# Side-chain edits to a minibinder against a DMP19 family protein

The target is a DMP19 family protein from Actinomycetes, and the sequence used here may represent a single domain. Its binding site is largely helical, mixing aromatic side chains with acidic and other polar groups.

Target sequence: MDIWQLYGAYASPESRRPLSDEQRQLLAVCDLRQEVNSGGFDSYLRFWGADTASDALAIVGGALGEPWRQVLVEALGIFGTANPSTADERADVLNGAAEADDVLGLLDDRFFELENSHDADVALGQLAETLSPWPGSHTASPKRRFWGRKSD

Starting minibinder, 84 residues: MKPRLTKEDLEIAKERVRKNLEKRFPGVKIREVAPNELLVEYEGEEVLVRFYSEDSDIPEEDVPPTSHILLEGPPELIKRLFLK

In silico complex, binder last:
């Protein structure tokens, strides 16, 4: 199963509502990967990607391995005991944490090493197949382009 | 309704993408072509990174709820630079 094509079919909170817990958790790992690969953990934590962080944490170790879970645990550790629930609250904590840029930069490096040494697309695609059926994914013809323009 | 990036958050988001790409992809060239747009050139191809900001005309439906960017360009380059 192509994991990024699947992710595109369930990009909205509404489209994820009929999914099982494990299906939502798998998509939360995709939220994590697309944010960290584009802007690092700072972007994941500061913006909306980390709205699904607890779902990602629930499945990422089983899906991709303990080293992936540990990097996420350490990144979330920047919040200590605060447990901010919104992007605005997370941004406030990050803006107040002088060491955040250095800590998250090292975690980005570990994440990129994991991406380079592990085929996460294949692993998540195989997991997604075991979680079939996906409600409406094969009958949906999404016209919304979630990723880049075709033939540009 | 998904909130748009403020001007302050837009500058942070652009800097994060620039730093990330420059760290990971030697030879990448990044040029700001609008306040909310970075043009990324790599190995002879281009991807436009469009940030979902207060001053942009990007429709809300074009941006995933958990993302703040829209990527426009060759699909294989997008995957290489931003998805893996």
């Amino acid at each position: 199963m192509d994991i990024w094509q699947l992710y595109g079919a369930y990009a909205s909170p509404e489209s994820r509502r009929p999914l099982s817990d494990e299906q939502r958790q798998l998509l939360a790992v995709c939220d994590l990967r697309q944010e960290v690969n584009s802007g690092g953990f700072d972007s994941y934590l500061r913006f909306w990607g980390a709205d699904t962080a607890s779902d990602a944490l629930a499945i990422v170790g089983g899906a991709l391995g303990e080293p992936w879970r540990q990097v996420l645990v350490e990144a979330l550790g920047i919040f200590g005991t605060a447990n901010p629930s919104t992007a605005d609250e997370r941004a406030d904590v990050l803006n107040g944490a002088a060491e955040a840029d250095d800590v998250l930069g090292l975690l980005d490096d570990r994440f990129f090493e994991l991406e380079n040494s592990h085929d996460a697309d294949v692993a998540l695609g195989q997991l997604a197949e075991t979680l079939s059926p996906w409600p409406g994914s094969h009958t949906a013809s999404p016209k919304r382009r979630f990723w880049g323009r075709k033939s540009d | 309704m998904k909130p748009r990036l403020t001007k302050e958050d837009l500058e942070i988001a652009k800097e994060r993408v620039r730093k990330n790409l420059e760290k990971r992809f030697p030879g990448v060239k990044i040029r700001e072509v609008a306040p909310n747009e970075l043009l990324v050139e790599y190995e002879g191809e281009e991807v436009l990174v469009r940030f979902y900001s207060e001053d942009s005309d990007i429709p809300e439906e074009d941006v995933p709820p958990t993302s703040h960017i829209l990527l426009e360009g060759p699909p294989e380059l997008i995957k290489r630079l931003f998805l893996k």

Initially, the binder's N-terminal loop and first helix lie against target Phe47 and Trp48, and the helix continues past target Gly39 towards Phe112. A binder loop containing Pro65, Thr66 and His68 reaches target Pro13, Asp31 and Glu35, while the binder's tail meets target Trp4. All structures and effects on binding are a prediction model's presumably reasonable estimates, not measurements. Each design is made from, and compared with, the current lead.

## Ala13Phe and Leu83Tyr

Together, Ala13Phe and Leu83Tyr make the modelled interaction much weaker. In the binder's first helix, Ala13 touches only target Phe47, whereas phenylalanine also reaches Gly39 and Ser43. Nearby, binder Arg16 loses its bonds to target Gly39 and Asp108. In the tail, Tyr83 retains leucine's contacts with target Trp4 and Trp147. Crowding at position 13 is a plausible cause, although either edit could contribute.

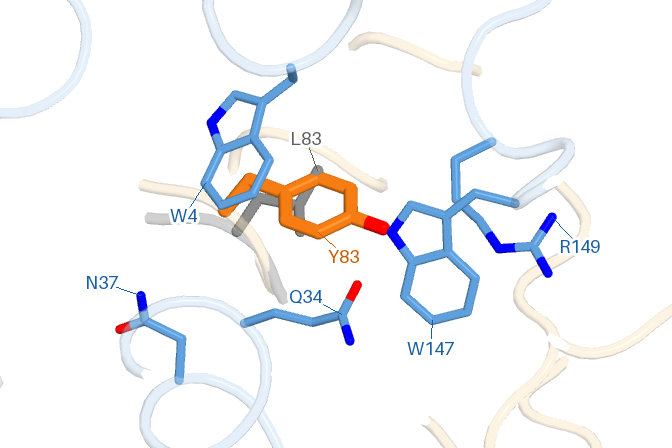
Leu83Tyr is shown with the old side chain in gray, the new one in orange, and target residues including Trp4 and Trp147 in blue. Only one of the repeated predictions is pictured each time, with dashes for its possible hydrogen bonds; the discussion ignores those that don't recur across predictions.

## Pro3Arg

Pro3Arg is expected to enhance affinity, and this design becomes the current lead. Like proline, arginine in this N-terminal loop rests against target Trp48, but it adds a salt bridge to target Asp51. The benefit could come from that pairing or simply from releasing proline's constraint on the backbone.

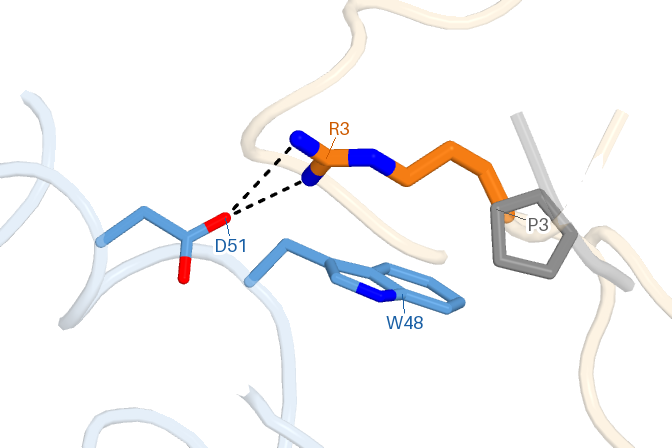
Pro3Arg is shown beside target Trp48 and Asp51.

## His68Pro and Lys84Arg

Computed binding goes down with His68Pro and Lys84Arg. Proline preserves the binder loop's packing against target Phe47 and Trp48 but cannot donate histidine's hydrogen bond to target Glu35. At the binder's C-terminus, a loosely engaged lysine gives way to an arginine that bonds to the backbone of target Glu115. The binder also shifts on the target, which further obscures each edit's role.

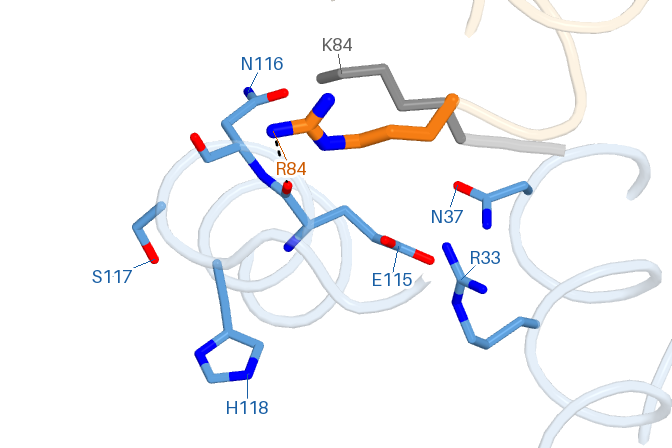
Lys84Arg appears with target residues including Asn37, Glu115 and Asn116.

## Ala13Lys

With Ala13Lys, the modelled interaction gets weaker. Lysine keeps alanine's contact with target Phe47, forms a salt bridge to Glu35 and hydrogen bonds to Ser43. However, binder Arg16 again loses its bonds to target Gly39 and Asp108, and binder Thr66 loses its backbone bond to target Gly49. Both larger residues tried here thus appear to disturb the surrounding interface.

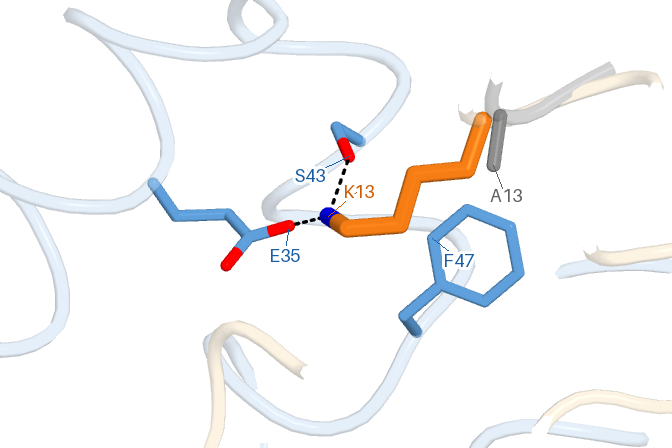
Ala13Lys is drawn with target Glu35, Ser43 and Phe47.

## Ser67His

Ser67His leaves computed binding essentially unchanged and is not retained. The loop serine only grazes the target, whereas histidine hydrogen bonds to target Tyr7 and lies against Tyr7 and Phe146. Neighbouring binder Thr66 loses its packing against target Asp31, so gains and losses may cancel.

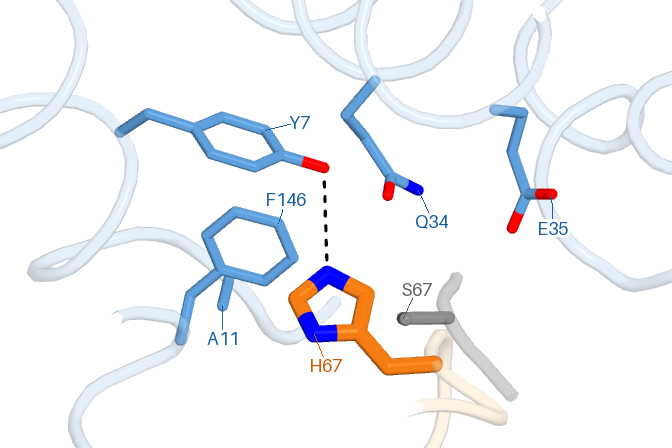
Ser67His is shown among target residues including Tyr7, Gln34 and Phe146.

## His68Pro

On its own, His68Pro is expected to reduce affinity sharply. Contact with target Phe47 and Trp48 again survives while the hydrogen bond to Glu35 disappears, and binder Arg3 and Leu5 lose their packing against target Trp48. The loop probably needs histidine's polar ring, a backbone shape that proline disfavors, or both. The milder loss in the earlier pair suggests that Lys84Arg partly compensates there.

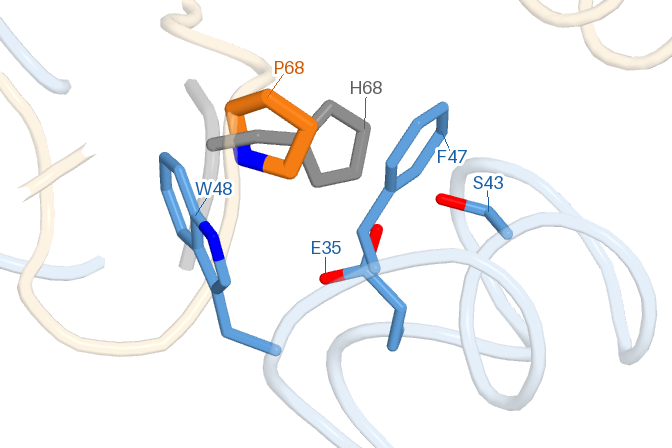
His68Pro appears beside target Glu35, Ser43, Phe47 and Trp48.

## Arg50Asp and Thr66Ile

Combining Arg50Asp with Thr66Ile weakens the modelled interaction. Binder position 50, on the third strand, makes no persistent target contact in either form. In the loop, isoleucine touches target Pro13 and Asp31 but gives up threonine's hydrogen bonds to Asp31 and the Gly49 backbone. That loss is a plausible explanation, although an indirect effect of the charge reversal at position 50 cannot be excluded.

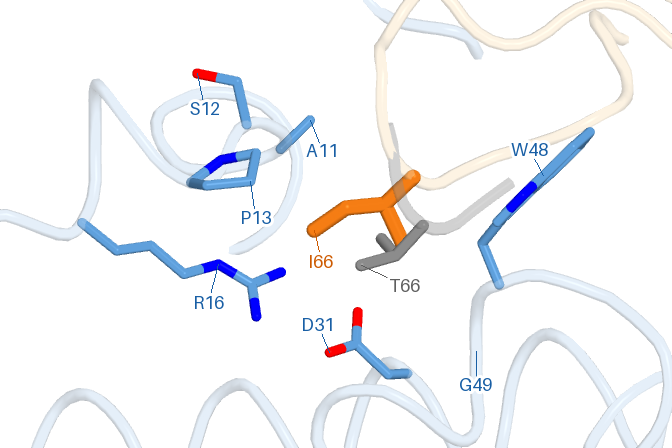
Thr66Ile is drawn with target residues including Pro13, Asp31 and Gly49.

## Ser67Thr

Predicted affinity holds roughly steady with Ser67Thr, so serine stays. Threonine's extra methyl group accompanies closer packing against target Phe146, which serine only brushes. As with histidine, added contact at this loop position seems to count for little.

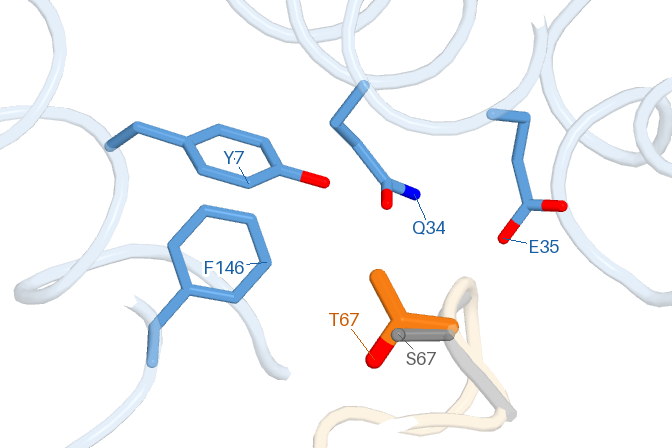
Ser67Thr is shown with target Tyr7, Gln34, Glu35 and Phe146.

## Asp9Gly

Asp9Gly makes no appreciable difference to computed binding and is not carried forward. Aspartate in the binder's first helix leans on target Phe47, and glycine nearly abolishes that contact. It may be dispensable because binder Leu5, Ala13 and His68 also meet the same ring.

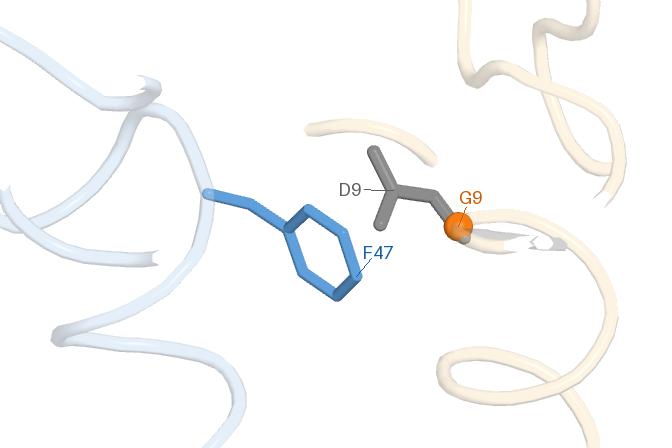
Asp9Gly appears next to target Phe47.

## Thr66Asp

Computed binding goes down steeply with Thr66Asp. Threonine packs against target Asp31 and hydrogen bonds to both it and the Gly49 backbone. Aspartate loses these interactions and brings a negative charge close to target Asp31 and Asp51. Repulsion added to the lost bonds would explain why this design fares worse than the one containing neutral isoleucine.

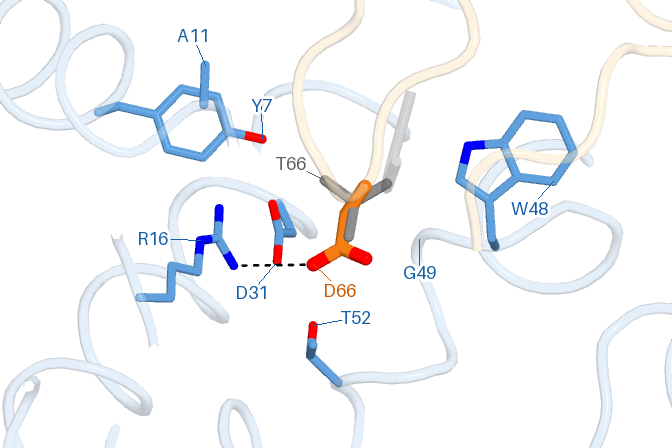
Thr66Asp is shown among target residues including Tyr7, Asp31 and Gly49.

## Arg3Met and Leu71Ile

Arg3Met and Leu71Ile together are expected to reduce affinity. Methionine maintains contact with target Trp48 but cannot form arginine's salt bridge to Asp51. On the binder's fourth strand, isoleucine gains a backbone hydrogen bond to target Gly148 and loses leucine's packing against Phe146. The backbone bond between binder Thr66 and target Gly49 also disappears. The decline cannot be assigned to either edit alone.

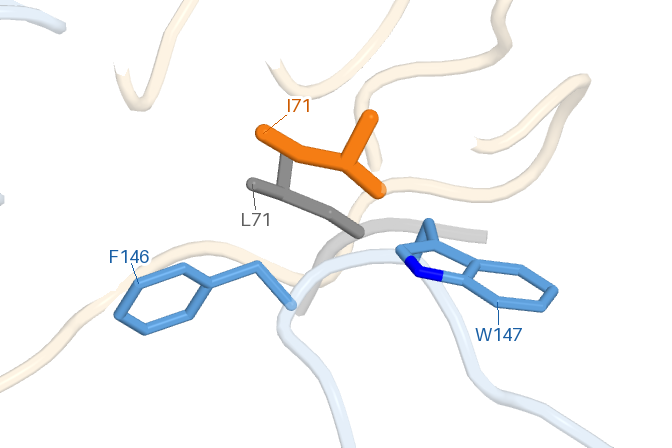
Leu71Ile is drawn beside target Phe146 and Trp147.

## Ile69Asn

The modelled interaction gets weaker with Ile69Asn. Isoleucine, on the fourth strand, makes only marginal contact with target Ser38 and Phe146, and asparagine only with Ser38, so the contacts do not explain the result. A polar residue may support the binder's own fold less well.

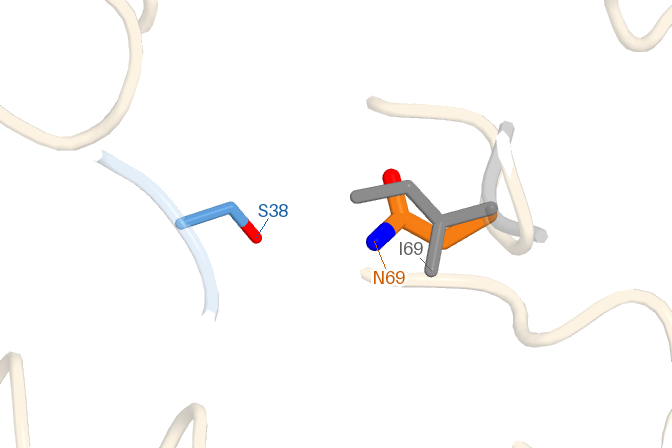
Ile69Asn appears with target Ser38.

## Glu61Arg

Glu61Arg is expected to leave affinity much as it is, and the current lead stands. The loop glutamate lies against target Arg144, whereas arginine finds no lasting partner. Tolerance of a charge reversal suggests that this contact contributes little.

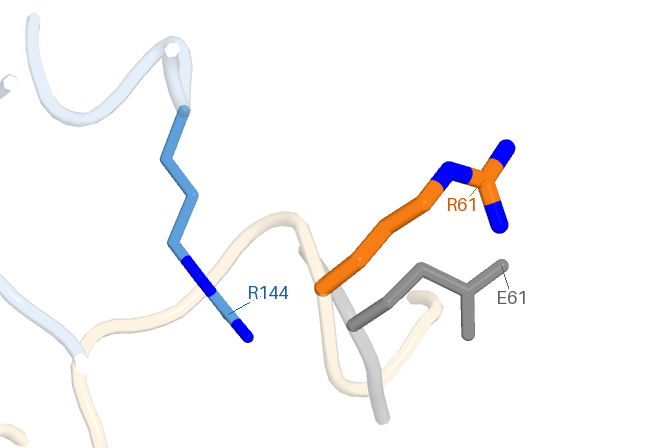
Glu61Arg is shown with target Arg144.

## Arg16Lys and Leu83Arg

With Arg16Lys and Leu83Arg, computed binding goes up, and both edits enter the current lead. In the first helix, lysine retains packing against target Gly39 and Asp42 and the salt bridge to Asp101, but lacks arginine's bonds to Gly39 and Asp108.

The tail changes more. Binder Leu83 lies against target Trp4, Phe146 and Trp147, whereas Arg83 reaches Asn37 and forms a salt bridge with Glu115, despite the nearby positive charge of target Arg33. Its backbone bonds to target Trp4, while binder Lys84 now packs against that ring and hydrogen bonds to target Gln34. This polar network may account for the gain, but neither edit is tested alone.

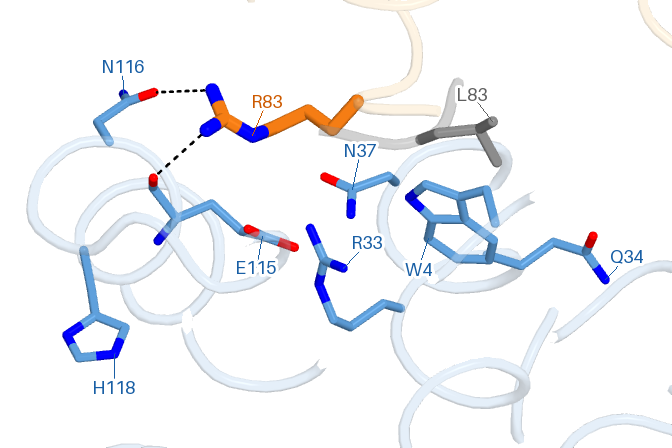
Leu83Arg is drawn among target residues including Trp4, Arg33, Asn37 and Glu115.

## Pro65Tyr

Pro65Tyr strengthens the modelled interaction and joins the current lead. The loop proline rests against target Ala11, Ser12 and Pro13. Tyrosine keeps the latter two contacts, extends to target Arg16 and makes a backbone hydrogen bond to Ala11. Its larger ring and its backbone NH, which proline lacks, may both help. The gain comes even though binder Arg83 loses its salt bridge to target Glu115.

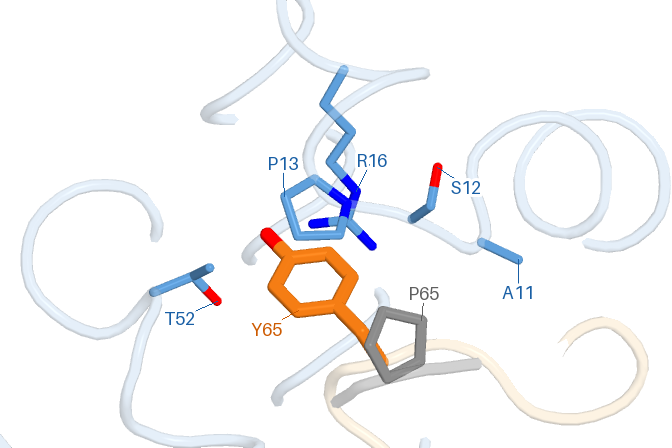
Pro65Tyr appears with target Ala11, Ser12, Pro13, Arg16 and Thr52.

## Arg3Glu

Computed binding stays about level with Arg3Glu, so arginine is retained. In the current lead, binder Arg3 only skims target Trp48 and no longer pairs with Asp51, while glutamate packs against Trp48 and hydrogen bonds to it. Positive charge therefore seems unnecessary in this setting, and the earlier gain may owe something to removing proline.

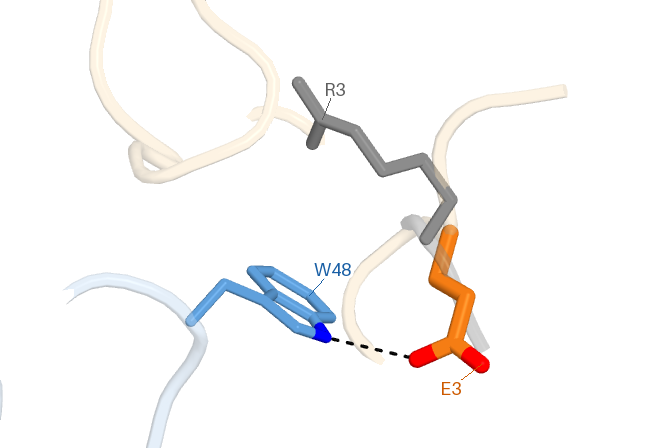
Arg3Glu is shown beside target Trp48.

## Pro3Arg, Arg16Lys, Pro65Tyr and Leu83Arg combined

The best design overall carries these four edits. Its modelled interaction is much stronger than that of the starting binder, and its interface is predicted with confidence.

Final sequence: MKRRLTKEDLEIAKEKVRKNLEKRFPGVKIREVAPNELLVEYEGEEVLVRFYSEDSDIPEEDVPYTSHILLEGPPELIKRLFRK

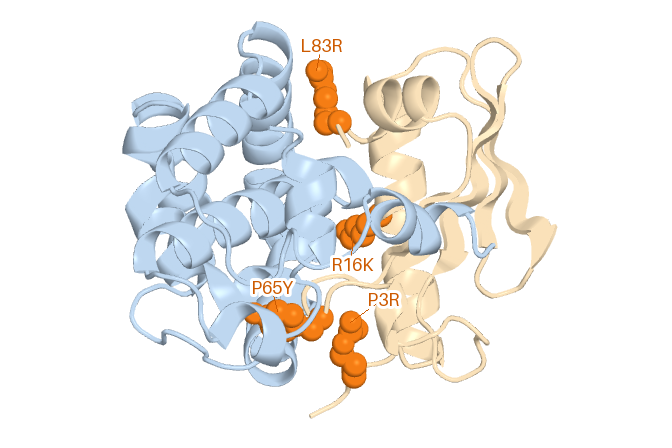
The final complex is shown with the target in pale blue, the binder in pale orange, and side chains that differ from the start as orange spheres.

## What the target wants from a binder

The predictions favor a binder loop that offers hydrogen bond donors to the target's acidic residues, with Thr66 facing target Asp31 and His68 facing target Glu35. Aspartate at position 66 and proline at 68 are the most damaging single edits. Tyrosine is preferred to proline at binder position 65, and isoleucine to asparagine at 69.

Along the binder's first helix, the predictions favor a small residue at position 13, against target Phe47, over a long or bulky one. In the final model, binder Lys16 and Lys23 pair with target Asp101 and Asp109, while binder Asn20 and Arg24 hydrogen bond to target Asn37, although positions 20, 23 and 24 remain untested.

At the binder's ends, the predictions favor a flexible, polar residue over proline at position 3, and arginine at 83 when accompanied by lysine at 16. Binder positions 9, 61 and 67 tolerate the replacements tried. Throughout, extra contacts are no guarantee of better predicted affinity, particularly when they cost the hydrogen bonds made by binder Thr66 and His68.